Biochemist: The target is the Rho-binding antiterminator from Cyanobacteriota, possibly just one domain of it: MDDYYLVDCGFHDQLEALATLRQICQISYRTVTGEVVEVQDQIVDVYAANHADFLKLKNGTEIRLDRLISVNGNPTRLAS

The starting antibody Fv, numbered sequentially along each chain, is: VH: EVQLQQSGTVLARPGASVKMSCEASGYTFTDHWMHWVKQRPGQGLEWIGAIFLENGKTSYIQKFKGKAKLTAVTSTTSVYMELSSLTNEDSAVYYCTLEMPQGYILYWGQGTLVTVSA VL: EIVLTQSPVTLSVTPGDSVSLSCRASRDIKVPFHWFQQTSHESPRLLIKYMKLLASGIPSRFSGSGSGTDFTLSINSVETEDFGMYFCQQDLTRPWTFGGGTKLEIK

Predicted complex (target, then binder):
Amino acid sequence: MDDYYLVDCGFHDQLEALATLRQICQISYRTVTGEVVEVQDQIVDVYAANHADFLKLKNGTEIRLDRLISVNGNPTRLAS
Amino acid sequence: EVQLQQSGTVLARPGASVKMSCEASGYTFTDHWMHWVKQRPGQGLEWIGAIFLENGKTSYIQKFKGKAKLTAVTSTTSVYMELSSLTNEDSAVYYCTLEMPQGYILYWGQGTLVTVSA
Amino acid sequence: EIVLTQSPVTLSVTPGDSVSLSCRASRDIKVPFHWFQQTSHESPRLLIKYMKLLASGIPSRFSGSGSGTDFTLSINSVETEDFGMYFCQQDLTRPWTFGGGTKLEIK
Repeated sequence: MDDYYLVDCGFHDQLEALATLRQICQISYRTVTGEVVEVQDQIVDVYAANHADFLKLKNGTEIRLDRLISVNGNPTRLAS
Repeated sequence: EVQLQQSGTVLARPGASVKMSCEASGYTFTDHWMHWVKQRPGQGLEWIGAIFLENGKTSYIQKFKGKAKLTAVTSTTSVYMELSSLTNEDSAVYYCTLEMPQGYILYWGQGTLVTVSA
Repeated sequence: EIVLTQSPVTLSVTPGDSVSLSCRASRDIKVPFHWFQQTSHESPRLLIKYMKLLASGIPSRFSGSGSGTDFTLSINSVETEDFGMYFCQQDLTRPWTFGGGTKLEIK
């Protein structure tokens, strides 16, 4: 089981707010294979599973929160 | 605390090979890349390549394909780099670094000095 | 391959001066851009991640800014421990690349 790095609480709250507003977001994240992927979509859920936090996009993509790079141009940060 | 411990200084002759190690402690993971960076004396930093700890998949900059070989032992979180056909241009400090899930590097090994001389 | 060009190559200053170091990329990088410091013979350490976020333990006199292809590291009131090498780095795409470095030295 791989380690998970918690994201900043304020950033986590921002994701939940975006999901509630159902706003189309520009999301950038790093895949497990090291590639940077950009997508424009709605966040439909923010949830915990397997000792990690995730978000789910309307298109079905699920992203572990500690792999996010930016949302709407704002860089993400891990909890210090 | 995460630490990357690298193997010690190597003195080598031209044409030989060297194998150096990097071991992670204070951290248990396999779905991350371990990267290697070369620094010649008084020079900048040069990315060599990376290895994915879970499955041993590698990626190299073209210049180091066939020159460097990365291998990993997932049970001990150890990575090895072998440099072949050494020349004076291979004299450098070699760092291992650990990629964070978001892709930036935070942890660096202390470096392994390789000196190649006739 | 993305080329990072740092300027100046060397910057001579007196402690207390404020300075800016430049890094220019050969293509648009956006966010996956970082700054490292290397003092003496030690390993590099992360200063700024994602253009503008301070790494843990880095003093607030350091700041990062930029967009697209032009990035700046600023040091407000240089201290004696700040002298050394500074490298920019991109990890948008492999191969990862570093700038050639800027040497910050005492005047």

Structural biologist: All structures and binding effects here are predicted by computation, not measured.

Biochemist: The first round puts asparagine in place of VL Arg94, which grazes target Thr33 and Gly34. What happens?

Structural biologist: Computed binding goes down sharply. The variant cannot be placed reliably on the target, and such light contacts don't explain why. The start remains the running best.

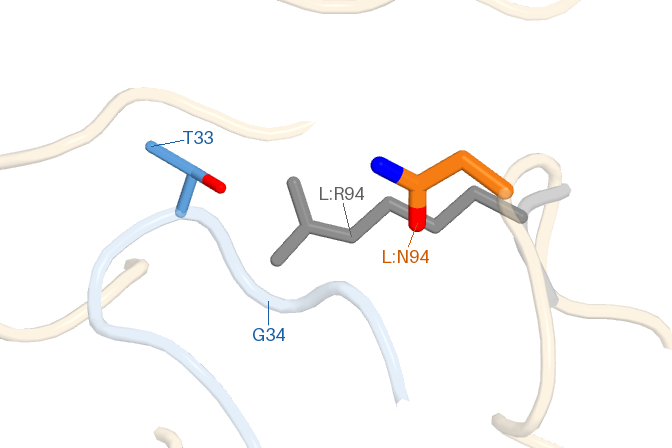
Asparagine in place of VL Arg94 near target Thr33 and Gly34, with the old side chain gray, the new one orange and target residues blue. These views use one predicted model apiece and draw its polar contacts as dashes; the description keeps to bonds found in a majority of the models.

Biochemist: Next come threonine in place of VH Gly103, which brushes target Arg30, and tyrosine in place of VL Trp96, which has no lasting contact.

Structural biologist: The pair is expected to help and becomes the running best. Both new residues hydrogen-bond to target Arg30, and Thr103 also lies against Arg67. Hydroxyl groups suit arginine's hydrogen-bond donors, though neither substitution can be credited alone.

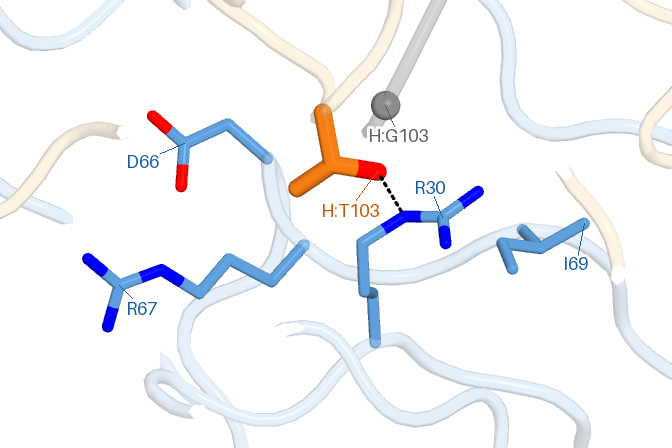
Threonine in place of VH Gly103, with target Arg30, Asp66, Arg67 and Ile69.

Biochemist: What about isoleucine in place of VH Thr28, which currently makes no consistent contact?

Structural biologist: It is expected to hurt, so threonine stays. Isoleucine finds no partner either, and VH Pro101 loses touch with target Leu78. The local contacts offer no explanation.

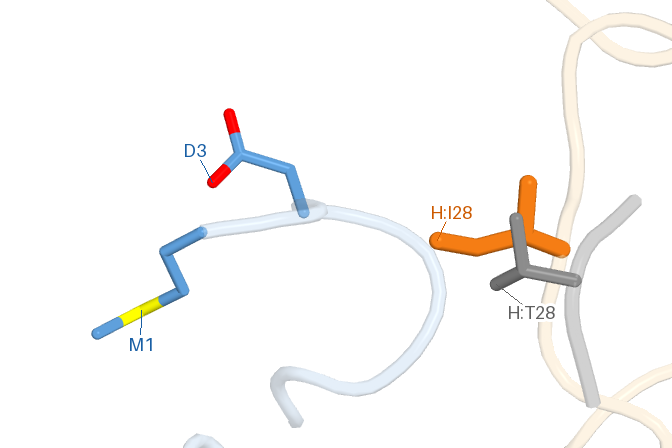
Isoleucine in place of VH Thr28, with target Met1 and Asp3.

Biochemist: Now serine in place of both VH Asp31 and VH Thr103, arginine in place of VL Lys30, and isoleucine in place of VL Val31. On the target, Asp31 forms salt bridges with Arg64 and Arg67, Thr103 engages Arg30 and Arg67, Lys30 skims Glu38, and Val31 rests on Ile69, Ser70 and Pro75.

Structural biologist: This is expected to be a much weaker binder and is dropped. No dependable complex emerges. Losing Asp31's charge is a plausible cause, but the other substitutions could contribute.

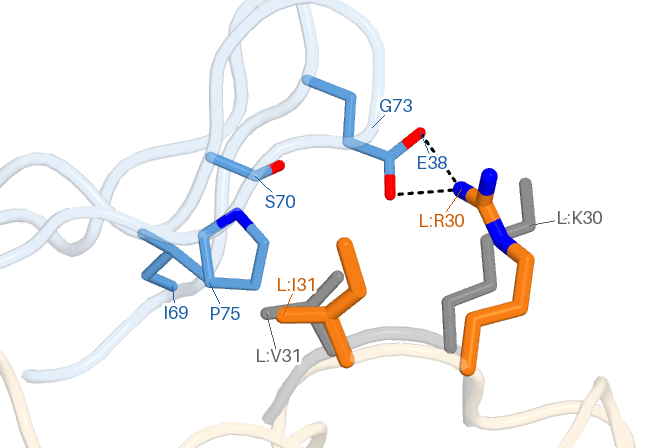
Isoleucine in place of VL Val31 and arginine in place of VL Lys30, with target Glu38, Ile69, Ser70 and Pro75.

Biochemist: And leucine in place of VH Tyr104, which just reaches target Leu78?

Structural biologist: Computed binding goes down, so tyrosine is kept. Leucine makes no regular contact, and VH Pro101 also parts from target Leu78. The larger ring may support the loop there.

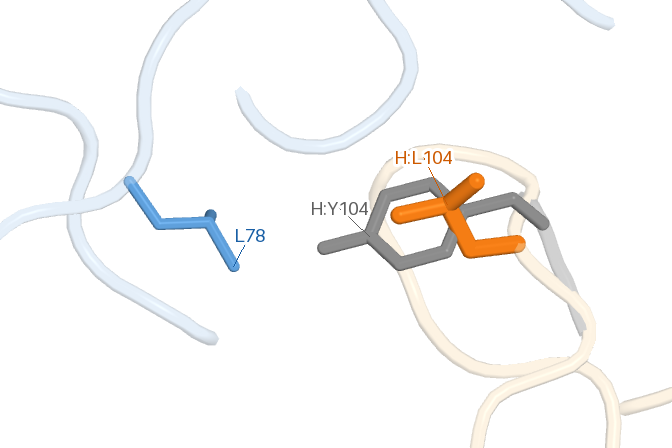
Leucine in place of VH Tyr104, beside target Leu78.

Biochemist: Take aspartate in place of VH Gln102, valine in place of VL Pro32, and tryptophan in place of VL Asp91. The old residues respectively lie against target Asp66 and Leu78, touch Ile69, and form a salt bridge with Arg30.

Structural biologist: Together they are expected to hurt badly, and none is kept. The binding arrangement becomes uncertain. Asp102 could repel target Asp66, while Trp91 trades a charge partner for bulk; either might be responsible.

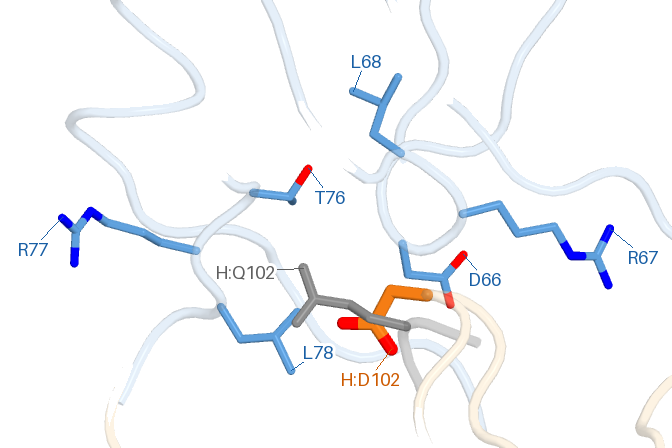
Aspartate in place of VH Gln102, laid onto the earlier design's pose, with target Asp66, Arg67, Leu68 and Leu78.

Biochemist: Then histidine in place of VH Phe52, glycine in place of VH Thr103, and phenylalanine in place of VL Tyr50. Phe52 grazes target Val32, Thr103 hydrogen-bonds to Arg30, and Tyr50 covers Ile69 and Pro75.

Structural biologist: Computed binding goes up, giving a new running best. His52 and Phe50 keep their predecessors' contacts, and Gly103 retains a backbone hydrogen bond to target Arg30. VH Gln102 gains hydrogen bonds to the backbone of target Asp66 and Leu68. Threonine seems dispensable, but the credit can't be divided.

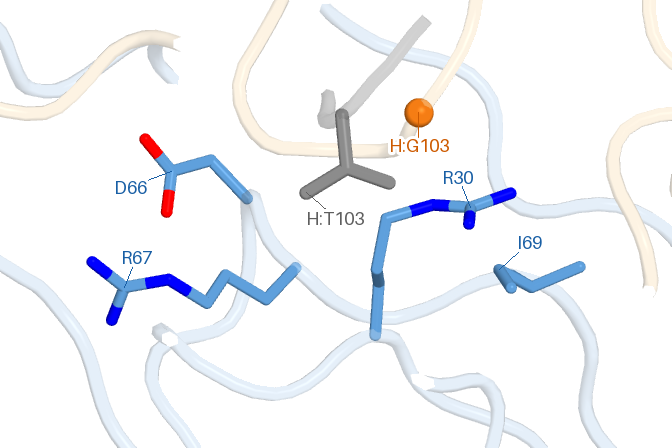
Glycine in place of VH Thr103, with target Arg30, Asp66, Arg67 and Ile69.

Biochemist: How does arginine in place of VH Thr28 fare? The threonine now brushes target Met1.

Structural biologist: Computed binding is essentially unchanged, and threonine stays. Arginine only skims target Asp3, apparently without forming a salt bridge.

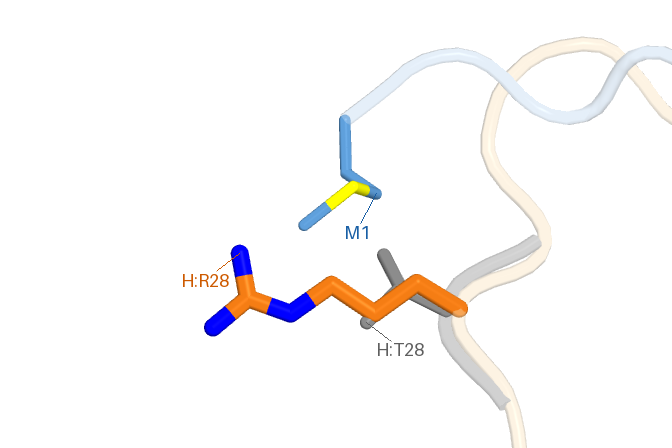
Arginine in place of VH Thr28, near target Met1.

Biochemist: And lysine in place of VH Met100, which leans on target Tyr5?

Structural biologist: That is expected to be a stronger binder, and it becomes the running best. Lysine still meets Tyr5, perhaps laying its carbon chain along the ring while its charge stays solvated. VH Thr28 and Asp31 gain hydrogen bonds to target Asp3 and Arg67 respectively, so the benefit may be indirect.

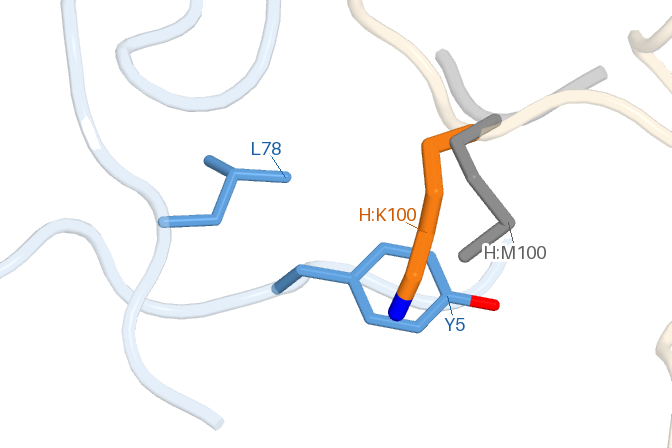
Lysine in place of VH Met100, with target Tyr5 and Leu78.

Biochemist: What of tyrosine in place of VL Phe50, which sits against target Ile69 and Pro75?

Structural biologist: Computed binding drops steeply, so phenylalanine remains. Tyrosine touches the same residues, but VH Gln102 loses a hydrogen bond to target Thr76's backbone. The added hydroxyl probably suits this nonpolar patch poorly, suggesting that Phe50 contributed to the seventh round's gain.

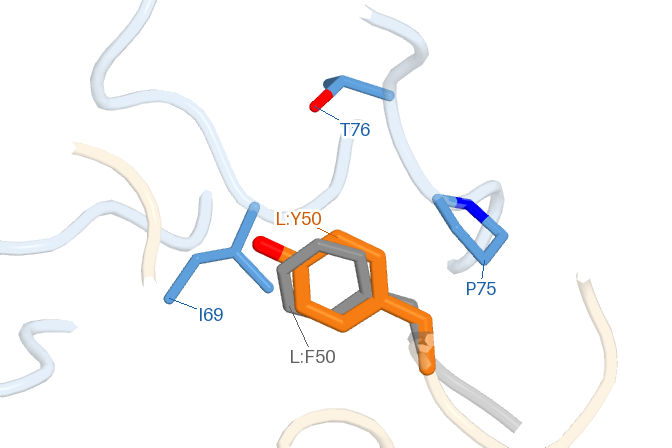
Tyrosine in place of VL Phe50, with target Ile69, Pro75 and Thr76.

Biochemist: Nearby, consider glutamate in place of VL Leu53, which contacts target Pro75 and Arg77.

Structural biologist: It is expected to hurt greatly, and leucine stays. Glutamate reaches both but forms no salt bridge, while VH Asp31 and Pro101 lose backbone hydrogen bonds to target Arg67. This spot seems to prefer a nonpolar side chain, despite the neighboring positive charge.

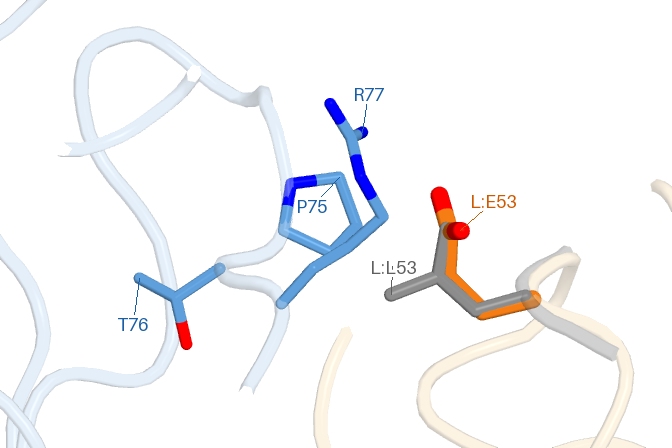
Glutamate in place of VL Leu53, with target Pro75, Thr76 and Arg77.

Biochemist: Next is leucine in place of VH Ile105, which has no persistent target contact.

Structural biologist: Computed binding goes up, and this becomes the running best. Leucine also stays clear of the target. Elsewhere, VH Thr30, Asp31 and His32 gain polar contacts with target Asp3, Arg64 and Tyr5 respectively, while some neighboring contacts fade. A shift in loop positioning may be responsible.

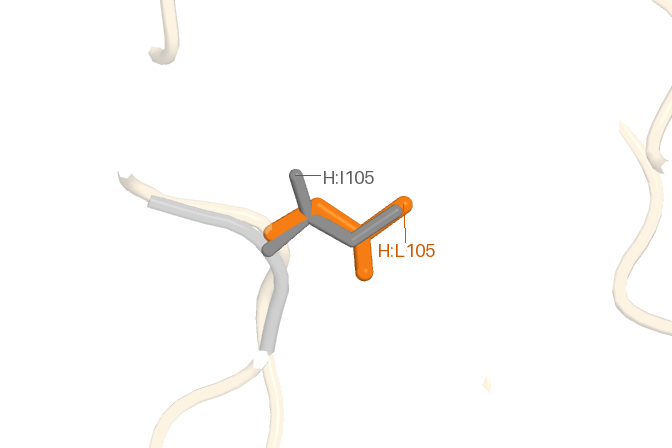
Leucine in place of VH Ile105, with no target residue close enough to draw.

Biochemist: Now lysine in place of VH Glu99, leucine in place of VL Asp91, and isoleucine in place of VL Tyr96. Both acids form salt bridges with target Arg30, and the tyrosine hydrogen-bonds to it.

Structural biologist: The result is expected to be a far weaker binder and is discarded. It has no trustworthy placement. Removing Arg30's polar partners while adding a positive charge probably leaves the arginine poorly accommodated, though the individual costs are unknown.

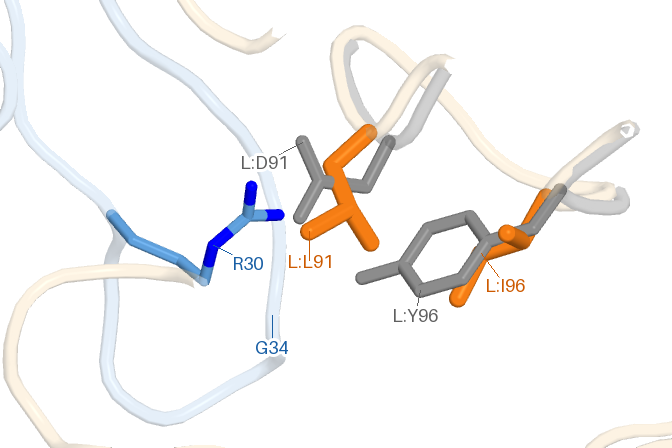
Leucine in place of VL Asp91 and isoleucine in place of VL Tyr96, laid onto the earlier design's pose, with target Arg30 and Gly34.

Biochemist: What about only arginine in place of VL Tyr96, that hydrogen-bond partner of target Arg30?

Structural biologist: Computed binding goes down, so tyrosine stays. The hydrogen bond gives way to neighboring positive charges, which likely repel. The polar contacts gained in the twelfth round also disappear.

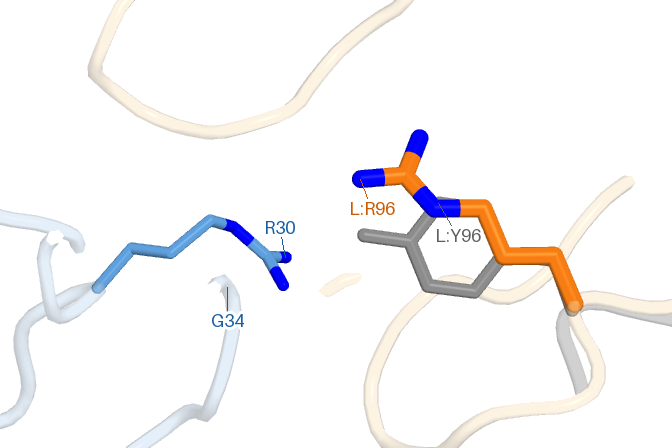
Arginine in place of VL Tyr96, with target Arg30 and Gly34.

Biochemist: Take isoleucine in place of both VH Tyr27 and VH Thr28, glutamate in place of VH Leu106, and leucine in place of VL Pro32. Thr28 grazes target Asp3, Pro32 touches Val36, and the others make no sustained contact.

Structural biologist: The combination is expected to help and becomes the running best. Leu32 spans target Val36 and Ile69, while the new VH residues make little or no contact. VH Phe29 now nestles against target Tyr4 and Tyr5, though VH Glu99 loses its salt bridge. The aromatic packing may matter, but no substitution is isolated, and Ile28 alone was unfavorable earlier.

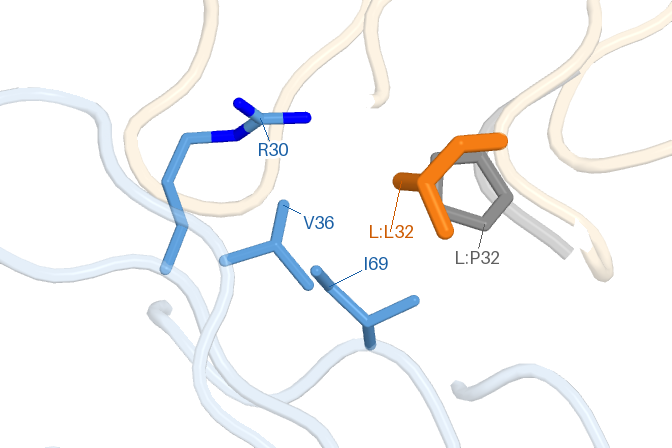
Leucine in place of VL Pro32, with target Arg30, Val36 and Ile69.

Biochemist: Then serine in place of VH Phe29, which meets target Tyr4 and Tyr5, and methionine in place of VL Leu32, which meets Val36 and Ile69?

Structural biologist: Computed binding falls a long way, and neither is kept. Serine leaves the tyrosines and hydrogen-bonds to target Asp3's backbone, while methionine retains only Ile69. The lost aromatic packing is a likely cause, though methionine may share the blame.

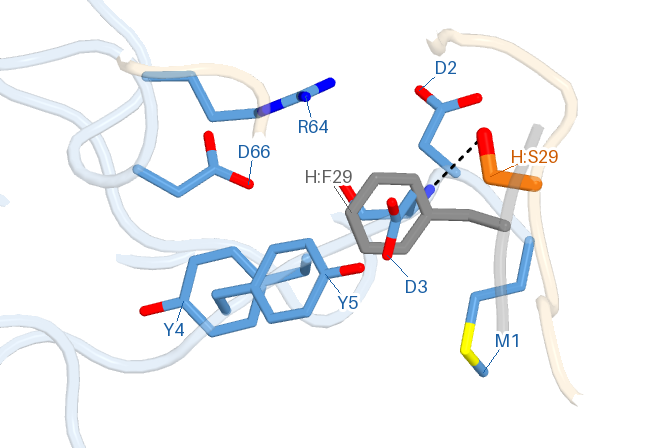
Serine in place of VH Phe29, with target Asp3, Tyr4 and Tyr5.

Biochemist: And alanine in place of VL Leu32, that same neighbor of target Val36 and Ile69?

Structural biologist: Computed binding holds about level, and leucine stays. Alanine loses both contacts, so they apparently add little. That points further toward VH Phe29 in the previous round, without proving it.

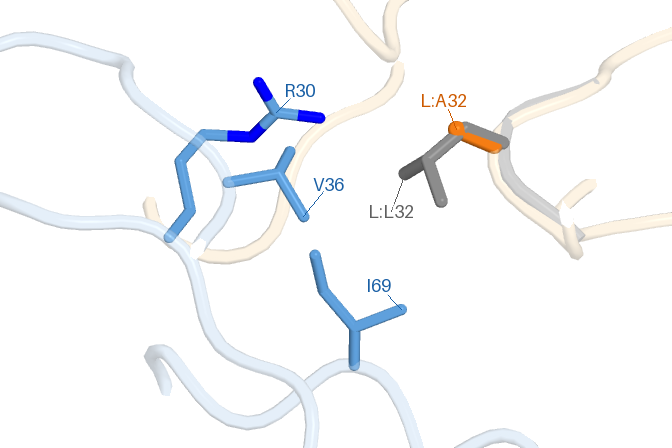
Alanine in place of VL Leu32, with target Arg30, Val36 and Ile69.

Biochemist: Consider arginine in place of VH Ile28, glutamine in place of VL Leu32, and histidine in place of VL Tyr96. The old residues respectively brush target Asp3, contact Val36 and Ile69, and hydrogen-bond to Arg30.

Structural biologist: This set is expected to hurt severely and is dropped. Arg28 reaches target Met1 and Asp3, Gln32 keeps leucine's neighbors, and His96 only grazes Arg30. VH Phe29 and His32 lose contacts with target Tyr5. Weaker hold on Arg30 and Tyr5 could explain it, as could polar glutamine against nonpolar residues.

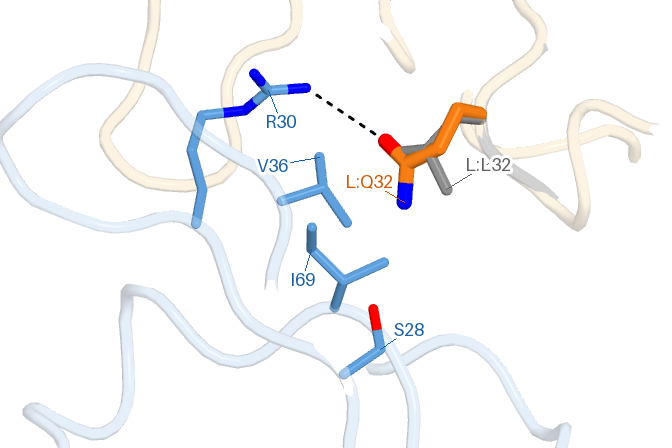
Glutamine in place of VL Leu32, with target Ser28, Arg30, Val36 and Ile69.

Biochemist: Which design is best overall?

Structural biologist: The one from the fifteenth round, expected to be a much stronger binder than the start, with a confidently modelled interface: VH: EVQLQQSGTVLARPGASVKMSCEASGIIFTDHWMHWVKQRPGQGLEWIGAIHLENGKTSYIQKFKGKAKLTAVTSTTSVYMELSSLTNEDSAVYYCTLEKPQGYLEYWGQGTLVTVSA VL: EIVLTQSPVTLSVTPGDSVSLSCRASRDIKVLFHWFQQTSHESPRLLIKFMKLLASGIPSRFSGSGSGTDFTLSINSVETEDFGMYFCQQDLTRPYTFGGGTKLEIK

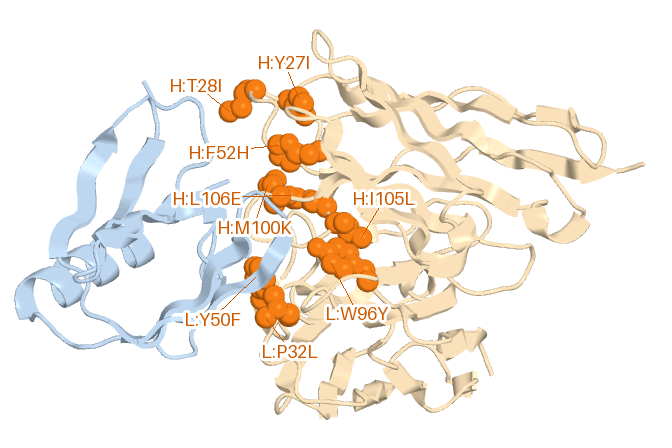
The whole final complex, with the target pale blue, the binder pale orange and side chains that differ from the start as orange spheres.

Biochemist: So what does this target want from a binder?

Structural biologist: The predictions favor acidic and hydrogen-bonding partners for its arginines: VL Asp91 and Tyr96 at target Arg30, and VH Asp31 at Arg64 and Arg67. Neutral, polar VH Gln102 hydrogen-bonds along target Asp66, Leu68 and Thr76, and VL Lys30 pairs with target Glu38. Support for the aspartates, glutamine and Lys30 comes only from contacts and combined substitutions.

They also favor nonpolar cover, with VL Phe50 on target Ile69 and Pro75, and VL Leu53 on Pro75 and Arg77. Target Tyr5 is met by VH Phe29's ring, His32, Lys100 and Pro101. Behind the interface, VH Tyr104 and Leu105 seem to help indirectly, while VL position 32 accepts leucine or alanine.

They disfavor a positive charge beside target Arg30, a hydroxyl on VL Phe50, an acid at VL position 53, and asparagine in place of VL Arg94, however lightly that arginine touches the target.